# Designing a minibinder against the Gordonia ribonuclease P protein component

This site on the ribonuclease P protein component from Gordonia mixes two kinds of chemistry: long, positively charged arginines and lysines lie beside a patch of nonpolar side chains. The problem for a 90-residue minibinder is to accommodate both on one surface. All structures and binding changes here are computed from modelled interfaces, not measured.

Target sequence: MVASSHRISRRSDFTRTLKSGVRVNTRDLVIHLLALSVDPVATDTRRIEVAGFGGPWLGLIVSKSVGNAVTRHAVARRLRAAFRQCLAQFPSTEVLVVIRARREASSASSVELADQLAEALTHRRFRRSLPHRDLHGAPGTAGISELQVAP

Starting binder: SEEEEKIAARLYEIFTKSMEEMSYRPDDEYDYDFSDLADRLDDEAGGNIALLKKFYEDNKDAFGEDAEFLKSIIEVLEEAAEEEEEEEEQ

Predicted complex (target, then binder):
Amino acid sequence: MVASSHRISRRSDFTRTLKSGVRVNTRDLVIHLLALSVDPVATDTRRIEVAGFGGPWLGLIVSKSVGNAVTRHAVARRLRAAFRQCLAQFPSTEVLVVIRARREASSASSVELADQLAEALTHRRFRRSLPHRDLHGAPGTAGISELQVAP
Amino acid sequence: SEEEEKIAARLYEIFTKSMEEMSYRPDDEYDYDFSDLADRLDDEAGGNIALLKKFYEDNKDAFGEDAEFLKSIIEVLEEAAEEEEEEEEQ
Repeated sequence: MVASSHRISRRSDFTRTLKSGVRVNTRDLVIHLLALSVDPVATDTRRIEVAGFGGPWLGLIVSKSVGNAVTRHAVARRLRAAFRQCLAQFPSTEVLVVIRARREASSASSVELADQLAEALTHRRFRRSLPHRDLHGAPGTAGISELQVAP
Repeated sequence: SEEEEKIAARLYEIFTKSMEEMSYRPDDEYDYDFSDLADRLDDEAGGNIALLKKFYEDNKDAFGEDAEFLKSIIEVLEEAAEEEEEEEEQ
């Protein structure tokens, strides 16, 4: 079971992950990954990038196409277990994750689902979306990348 | 189109009641709010994505910020339908 501090608790975070996250399709899942920007001094306007106590945060979409209520609950439980198994594999804690279960997910084990999430976390499109990871992942000691990104 | 008008009215009732219920539970711990609403809208529309899109366009101004949530639901339903069609063609 995923603790409440690791669940997406705001509807706007859920929808922006679907809209703006990197979408990775796997055999049984559609995984949306949105790396949050932590910006201590970017502008005088502030963005609250916190979706709870501490990330990463999970939201699930498990529709009727997956099966009856018992099956949907079991799939959701396996996905929460898969997410928990992958926590150490996240390249940043500041990531919103929305996972949609495809119909085939009803037959997937939690290990198979965890493998698919782990694959998505290494996917090139997601890794390129990380604002801090281009600075080699040390938020308190991050240096200036040779590439000065100014949109 | 009399049937479509009845469906649109029921979609409106389903969507507005769900959004009202969510406003009483802003930190809902259940993952099913989005899925349940998506399933109910899809069932009512009989899987007709075009009808759901028309419902969005006709009501988006009335729904304000909630319109983005509805749009996300419809996009997910459309993606799922396209994925199922592609799998059947293979």

Each variant is made from the running best, initially the starting binder, and its edits carry forward only if it scores above that design.

## E83H

What happens when histidine replaces the binder's E83, in helix 4?

Prediction: The variant scores below the running best. E83 forms salt bridges with target R100 and R102, whereas histidine only grazes R102. A shorter, mostly neutral side chain probably cannot replace an acid between two arginines.

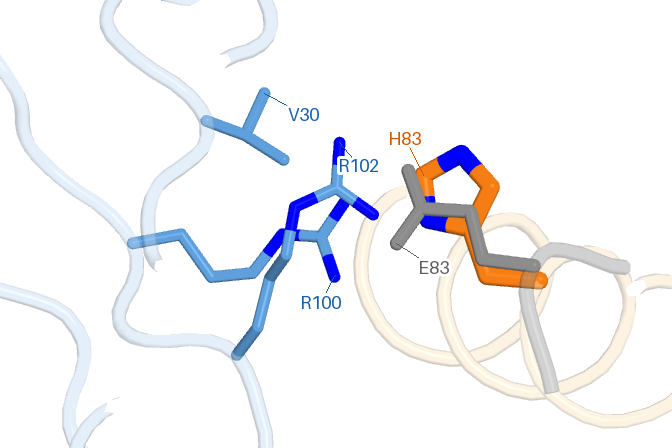
E83H beside target V30, R100 and R102, with the old side chain gray, the new one orange and target residues blue. The close-ups each come from a single predicted structure, whose polar contacts are dashed; the text follows the consensus of the predictions, so the two can differ.

## D43S

How does the binder fare with serine in place of D43, in helix 2?

Prediction: The edit is predicted to destabilize the complex. D43 rests against target K64 in a salt bridge, while serine makes no lasting target contact. Losing the charge pair is the likely cost.

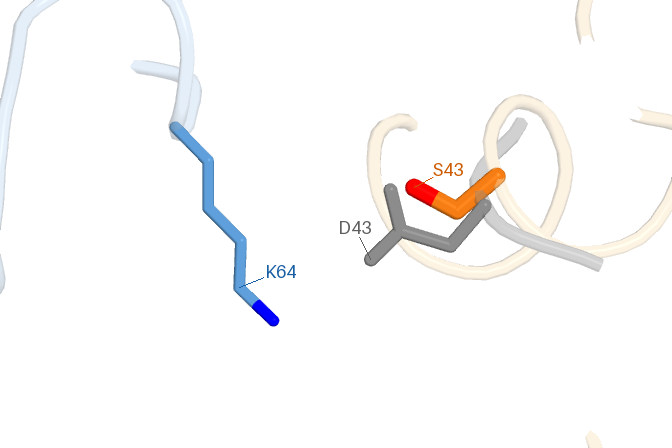
D43S beside target K64.

## D27E and D31G

What follows from two binder loop edits, D27E and D31G?

Prediction: Together they score below the running best. Position 27 loses its faint contact with target S9, and position 31 stops resting on target L60. The pose shifts, and binder F34 leaves target L18 and I61. Glycine may loosen the loop, but the two effects cannot be separated.

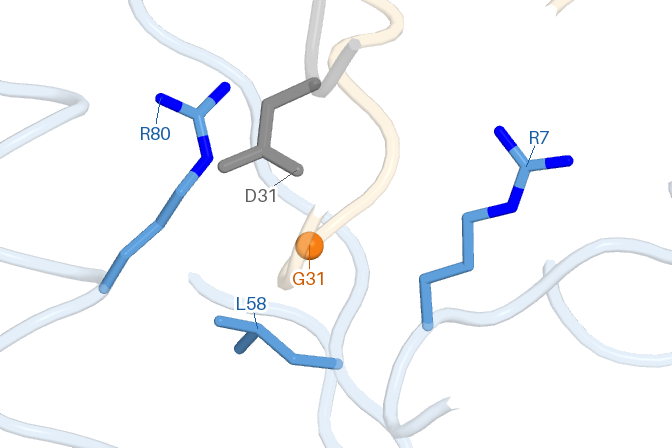
D31G near target R7, L58 and R80, with the old binder overlaid on the new pose.

## E87R

What does reversing a charge in binder helix 4 with E87R do?

Prediction: This variant scores above the running best and takes its place. E87 sits near target E104, another acid. Arginine forms a salt bridge with E104 and lies against target R103. Turning repulsion into attraction apparently outweighs having a positive neighbor.

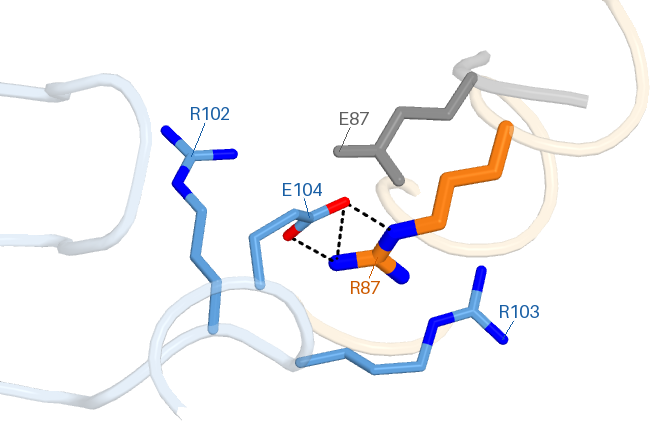
E87R beside target R102, R103 and E104.

## F34Q and A80I

How do F34Q in binder helix 2 and A80I in helix 4 perform together?

Prediction: The pair scores about level with the running best and is not kept. F34 contacts target F14, L18 and I61, of which glutamine retains only F14. Isoleucine rests against target R100, which alanine hardly reaches. A gain may offset a loss, or both edits may matter little.

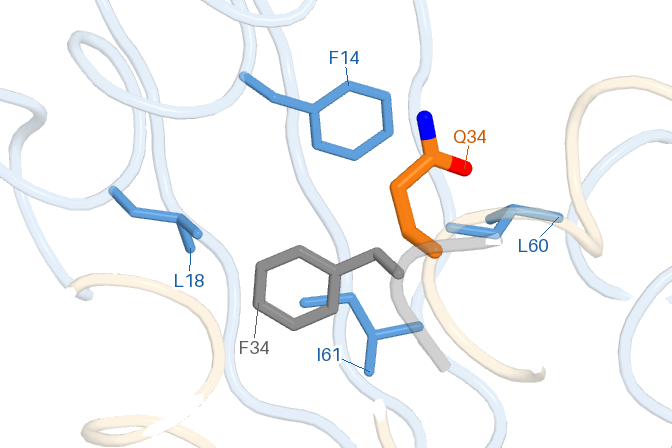
F34Q beside target F14, L18, L60 and I61.

## Y30E and S72A

What is the effect of Y30E in the binder's loop with S72A in helix 4?

Prediction: These edits are predicted to stabilize the complex, and both join E87R in the running best. Y30 lies against target R11, whereas E30 only brushes target R7. Position 72 skims target T15 and L18 before and after. Nearby, binder D31 trades a hydrogen bond to the target L60 backbone for a salt bridge with R7. That rearrangement may explain the gain, though neither edit can be credited alone.

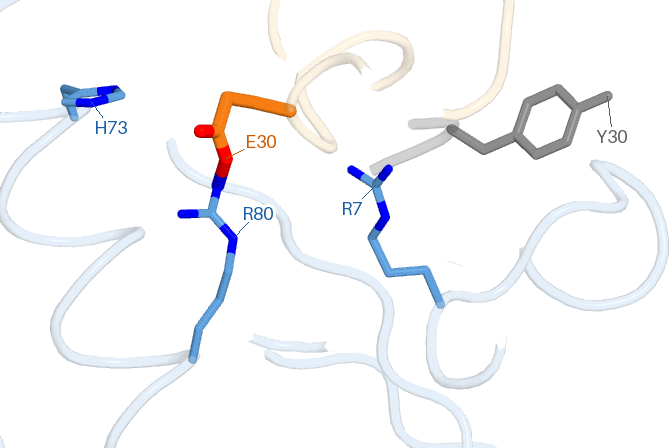
Y30E near target R7, H73 and R80, with the old binder overlaid on the new pose.

## D28L and R87E

Where does the binder stand with D28L in the loop and R87E in helix 4?

Prediction: It scores far below the running best. D28 scarcely meets target R7, while leucine contacts target S9, R11 and F14 and makes a backbone hydrogen bond with S9. However, E87 again faces target E104 with a like charge, and binder D27 and D31 lose their bonds to R7. The charge reversal probably contributes, given the earlier E87R result, and the altered loop may add to the cost.

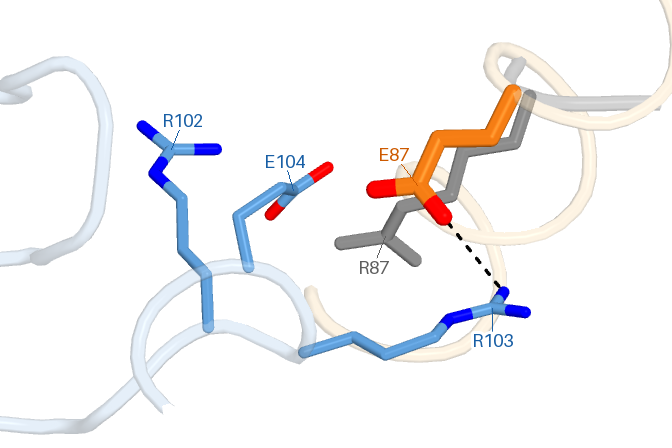
R87E beside target R102, R103 and E104.

## F34K and E83R

What comes of two positive side chains, from F34K in binder helix 2 and E83R in helix 4?

Prediction: The variant falls far below the running best, and the model cannot place it reliably, so its contacts are unknown. Plausibly, lysine suits the nonpolar target F14, L18 and I61 poorly, while arginine repels target R100 and R102, the former partners of E83.

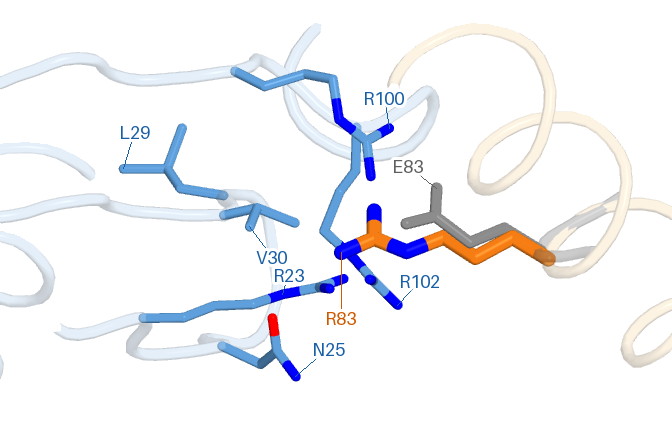
E83R near target R23, N25, L29, V30, R100 and R102, with the variant overlaid on the earlier design's pose.

## S23D

How does adding an acid to binder helix 1 with S23D turn out?

Prediction: It is predicted to destabilize the complex. S23 has no stable target partner, and aspartate gains a salt bridge with target R11. Yet binder F34 loses target L18 and I61, even as binder F69 and I73 reach target F14. The new charge pair may come at the expense of better nonpolar packing.

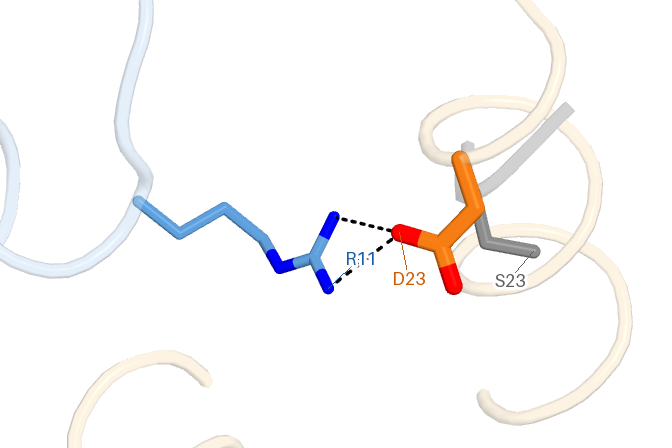
S23D beside target R11.

## D39H and E83Q

What if two binder acids are replaced, through D39H in helix 2 and E83Q in helix 4?

Prediction: The result scores far below the running best. Histidine keeps the hydrogen bond to the target K64 backbone, adds one to target V62 and reaches target R72. Glutamine reduces the salt bridges with target R100 and R102 to a hydrogen bond with R100. Binder D31 also loses its salt bridge, and binder F34 part of its packing. Hydrogen bonds seem a poor exchange for these losses.

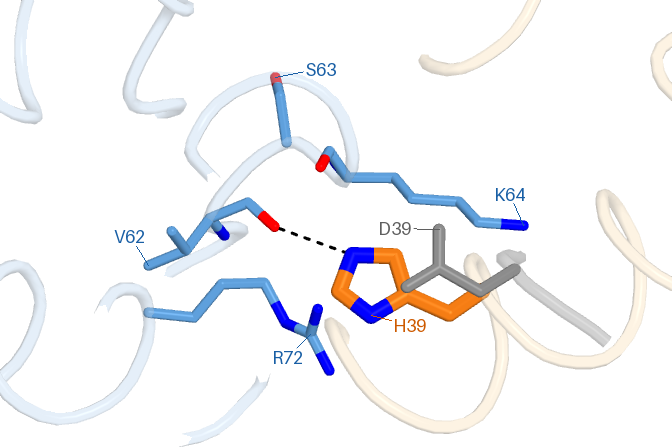
D39H beside target V62, S63, K64 and R72.

## E29P and D39Q

How does the binder respond to E29P in the loop and D39Q in helix 2?

Prediction: The pair is predicted to destabilize the complex greatly. Position 29 grazes target R7 either way. Glutamine still bonds to the target K64 backbone but contacts target R72 instead of S63. The pose shifts, and binder D27 and D31 lose their bonds to R7. Proline's rigid backbone or the removal of two acids could be responsible.

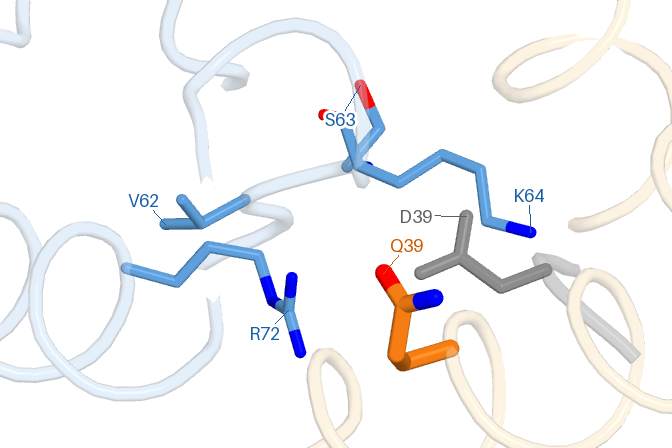
D39Q beside target V62, S63, K64 and R72.

## R25E

What does the charge reversal R25E do in the binder's loop?

Prediction: It scores below the running best. Neither side chain has a persistent target contact. The backbone hydrogen bond from binder D27 to target R7 disappears, hinting at an indirect effect on the loop, but the contacts offer no clear explanation.

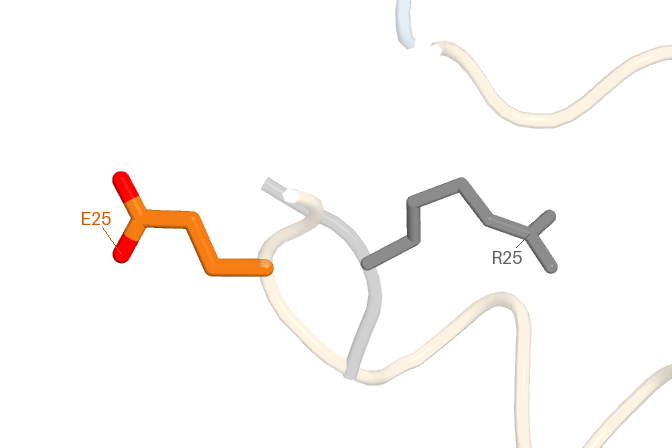
R25E with the old binder overlaid on the new pose and no target residue near enough to draw.

## E30F

What happens when E30F puts an aromatic ring in the binder's loop?

Prediction: Predicted stability is essentially unchanged, so E30 stays. Glutamate only brushes target R7, while phenylalanine lies against target R11 and F14. Binder D31 gains a hydrogen bond to the target L60 backbone as binder D27 loses its bond to R7. These changes may cancel, and position 30 does not appear to require an acid.

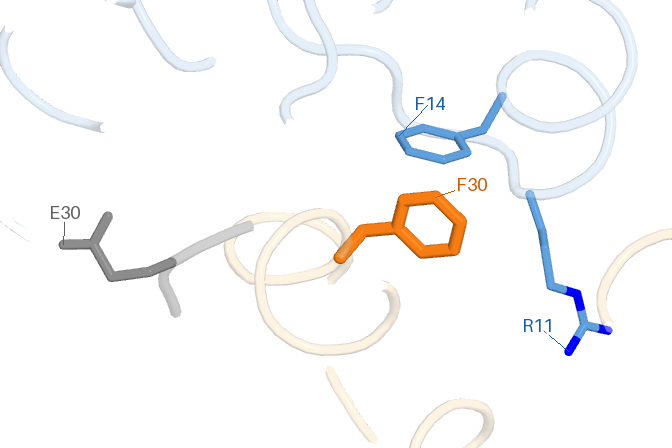
E30F near target R11 and F14, with the old binder overlaid on the new pose.

## E30A and F34V

How do smaller side chains fare, with E30A in the binder's loop and F34V in helix 2?

Prediction: The variant scores below the running best. Alanine, like glutamate, hardly reaches target R7. Valine keeps target F14 and I61 but misses L18, and binder D31 loses its salt bridge with R7. Thinner coverage of the nonpolar patch is one possible cause, though neither edit is isolated.

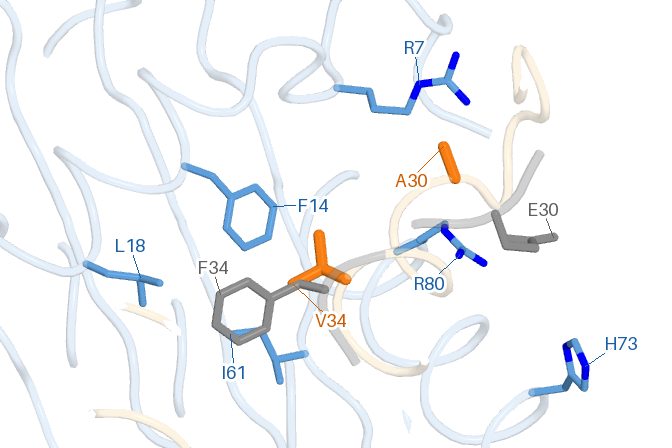
F34V and E30A near target R7, F14, L18, I61, H73 and R80.

## D31Y

What results from exchanging a binder loop acid for tyrosine in D31Y?

Prediction: The edit is predicted to destabilize the complex severely. Tyrosine still lies against target R7 but cannot form aspartate's salt bridge, and binder D27 loses its backbone bond to the same arginine. This single edit suggests that contact with R7 is not enough without the complementary charge.

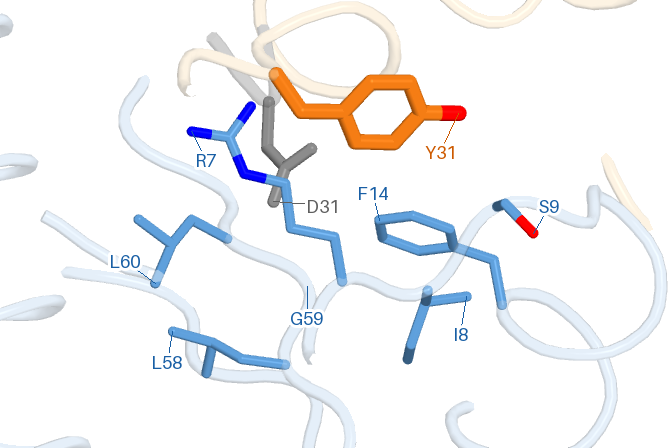
D31Y near target R7, I8, S9, F14, L58, G59 and L60.

## R25E and D39N

How does R25E in the binder's loop behave alongside D39N in helix 2?

Prediction: The combination scores below the running best. Position 25 remains out of steady contact. Asparagine keeps the contact with target S63 and the bond to the K64 backbone, adding one to target V62. The pose shifts, drawing binder F34 off target L18 and I61. Because R25E alone also scores below, the part played by D39N is unclear.

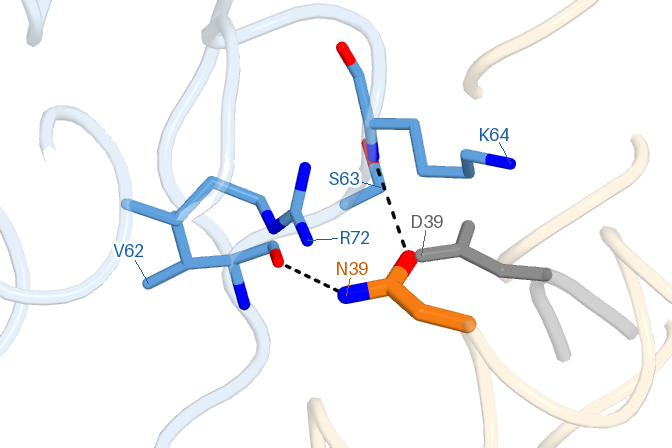
D39N beside target V62, S63, K64 and R72.

## V76E

What does an acid do in place of the binder's V76, in helix 4?

Prediction: This variant scores far below the running best. Valine rests on target I61. Glutamate also reaches target L18, hydrogen bonds to target H32 and forms a salt bridge with target R100. But the pose shifts, binder F34 leaves L18 and I61, and binder D31 loses its salt bridge with target R7. A charge at the nonpolar patch probably disrupts more than its new contacts repay.

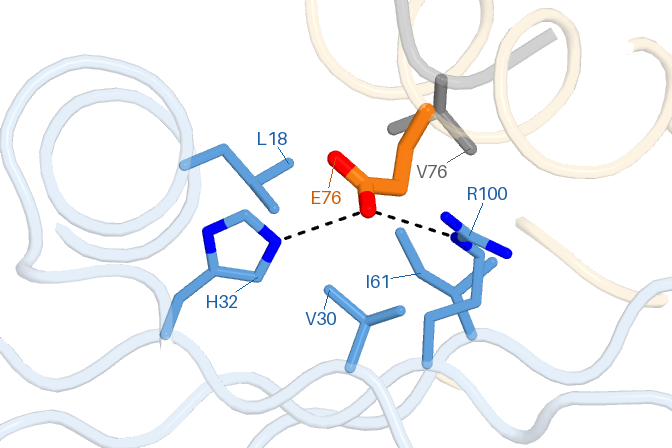
V76E beside target L18, V30, H32, I61 and R100.

## The design with Y30E, S72A and E87R

The overall best carries Y30E, S72A and E87R. It scores far above the starting binder, and its interface is predicted with confidence.

Final sequence: SEEEEKIAARLYEIFTKSMEEMSYRPDDEEDYDFSDLADRLDDEAGGNIALLKKFYEDNKDAFGEDAEFLKAIIEVLEEAAEEEEEREEQ

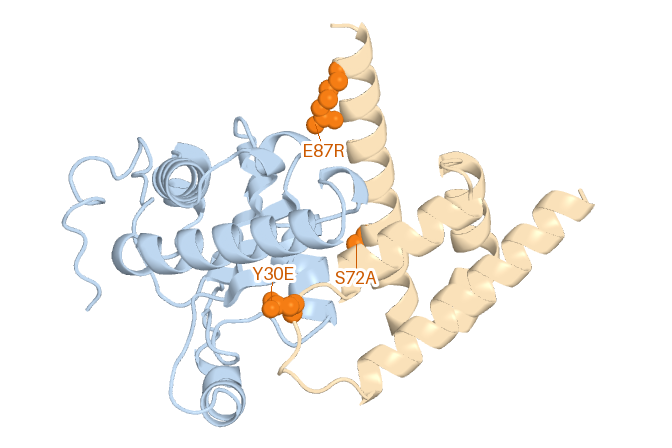
The whole final complex, with the target pale blue, the binder pale orange and the side chains from Y30E, S72A and E87R as orange spheres.

## What this target wants from a binder

The predictions favor charges matched to particular partners. Single edits support acids at binder position 31 for target R7, at 43 for target K64, and at 83 for target R100 and R102. At binder position 87, facing target E104, they favor arginine over glutamate. Binder D42, D66, E79 and E84 form further modelled salt bridges, untested by edits.

At the target's F14, L18 and I61 patch, the predictions favor keeping the binder's nonpolar F34 and V76. The case for F34 is less direct, since it never changes alone and F34Q is tolerated alongside A80I. Binder D39 likewise seems worth keeping on evidence from paired edits, while position 30 accepts either glutamate or phenylalanine.

The predictions disfavor putting charge into the nonpolar patch, removing paired acids, and adding acids merely because the target is basic. A new contact is best judged by whether the existing packing and salt bridges survive it.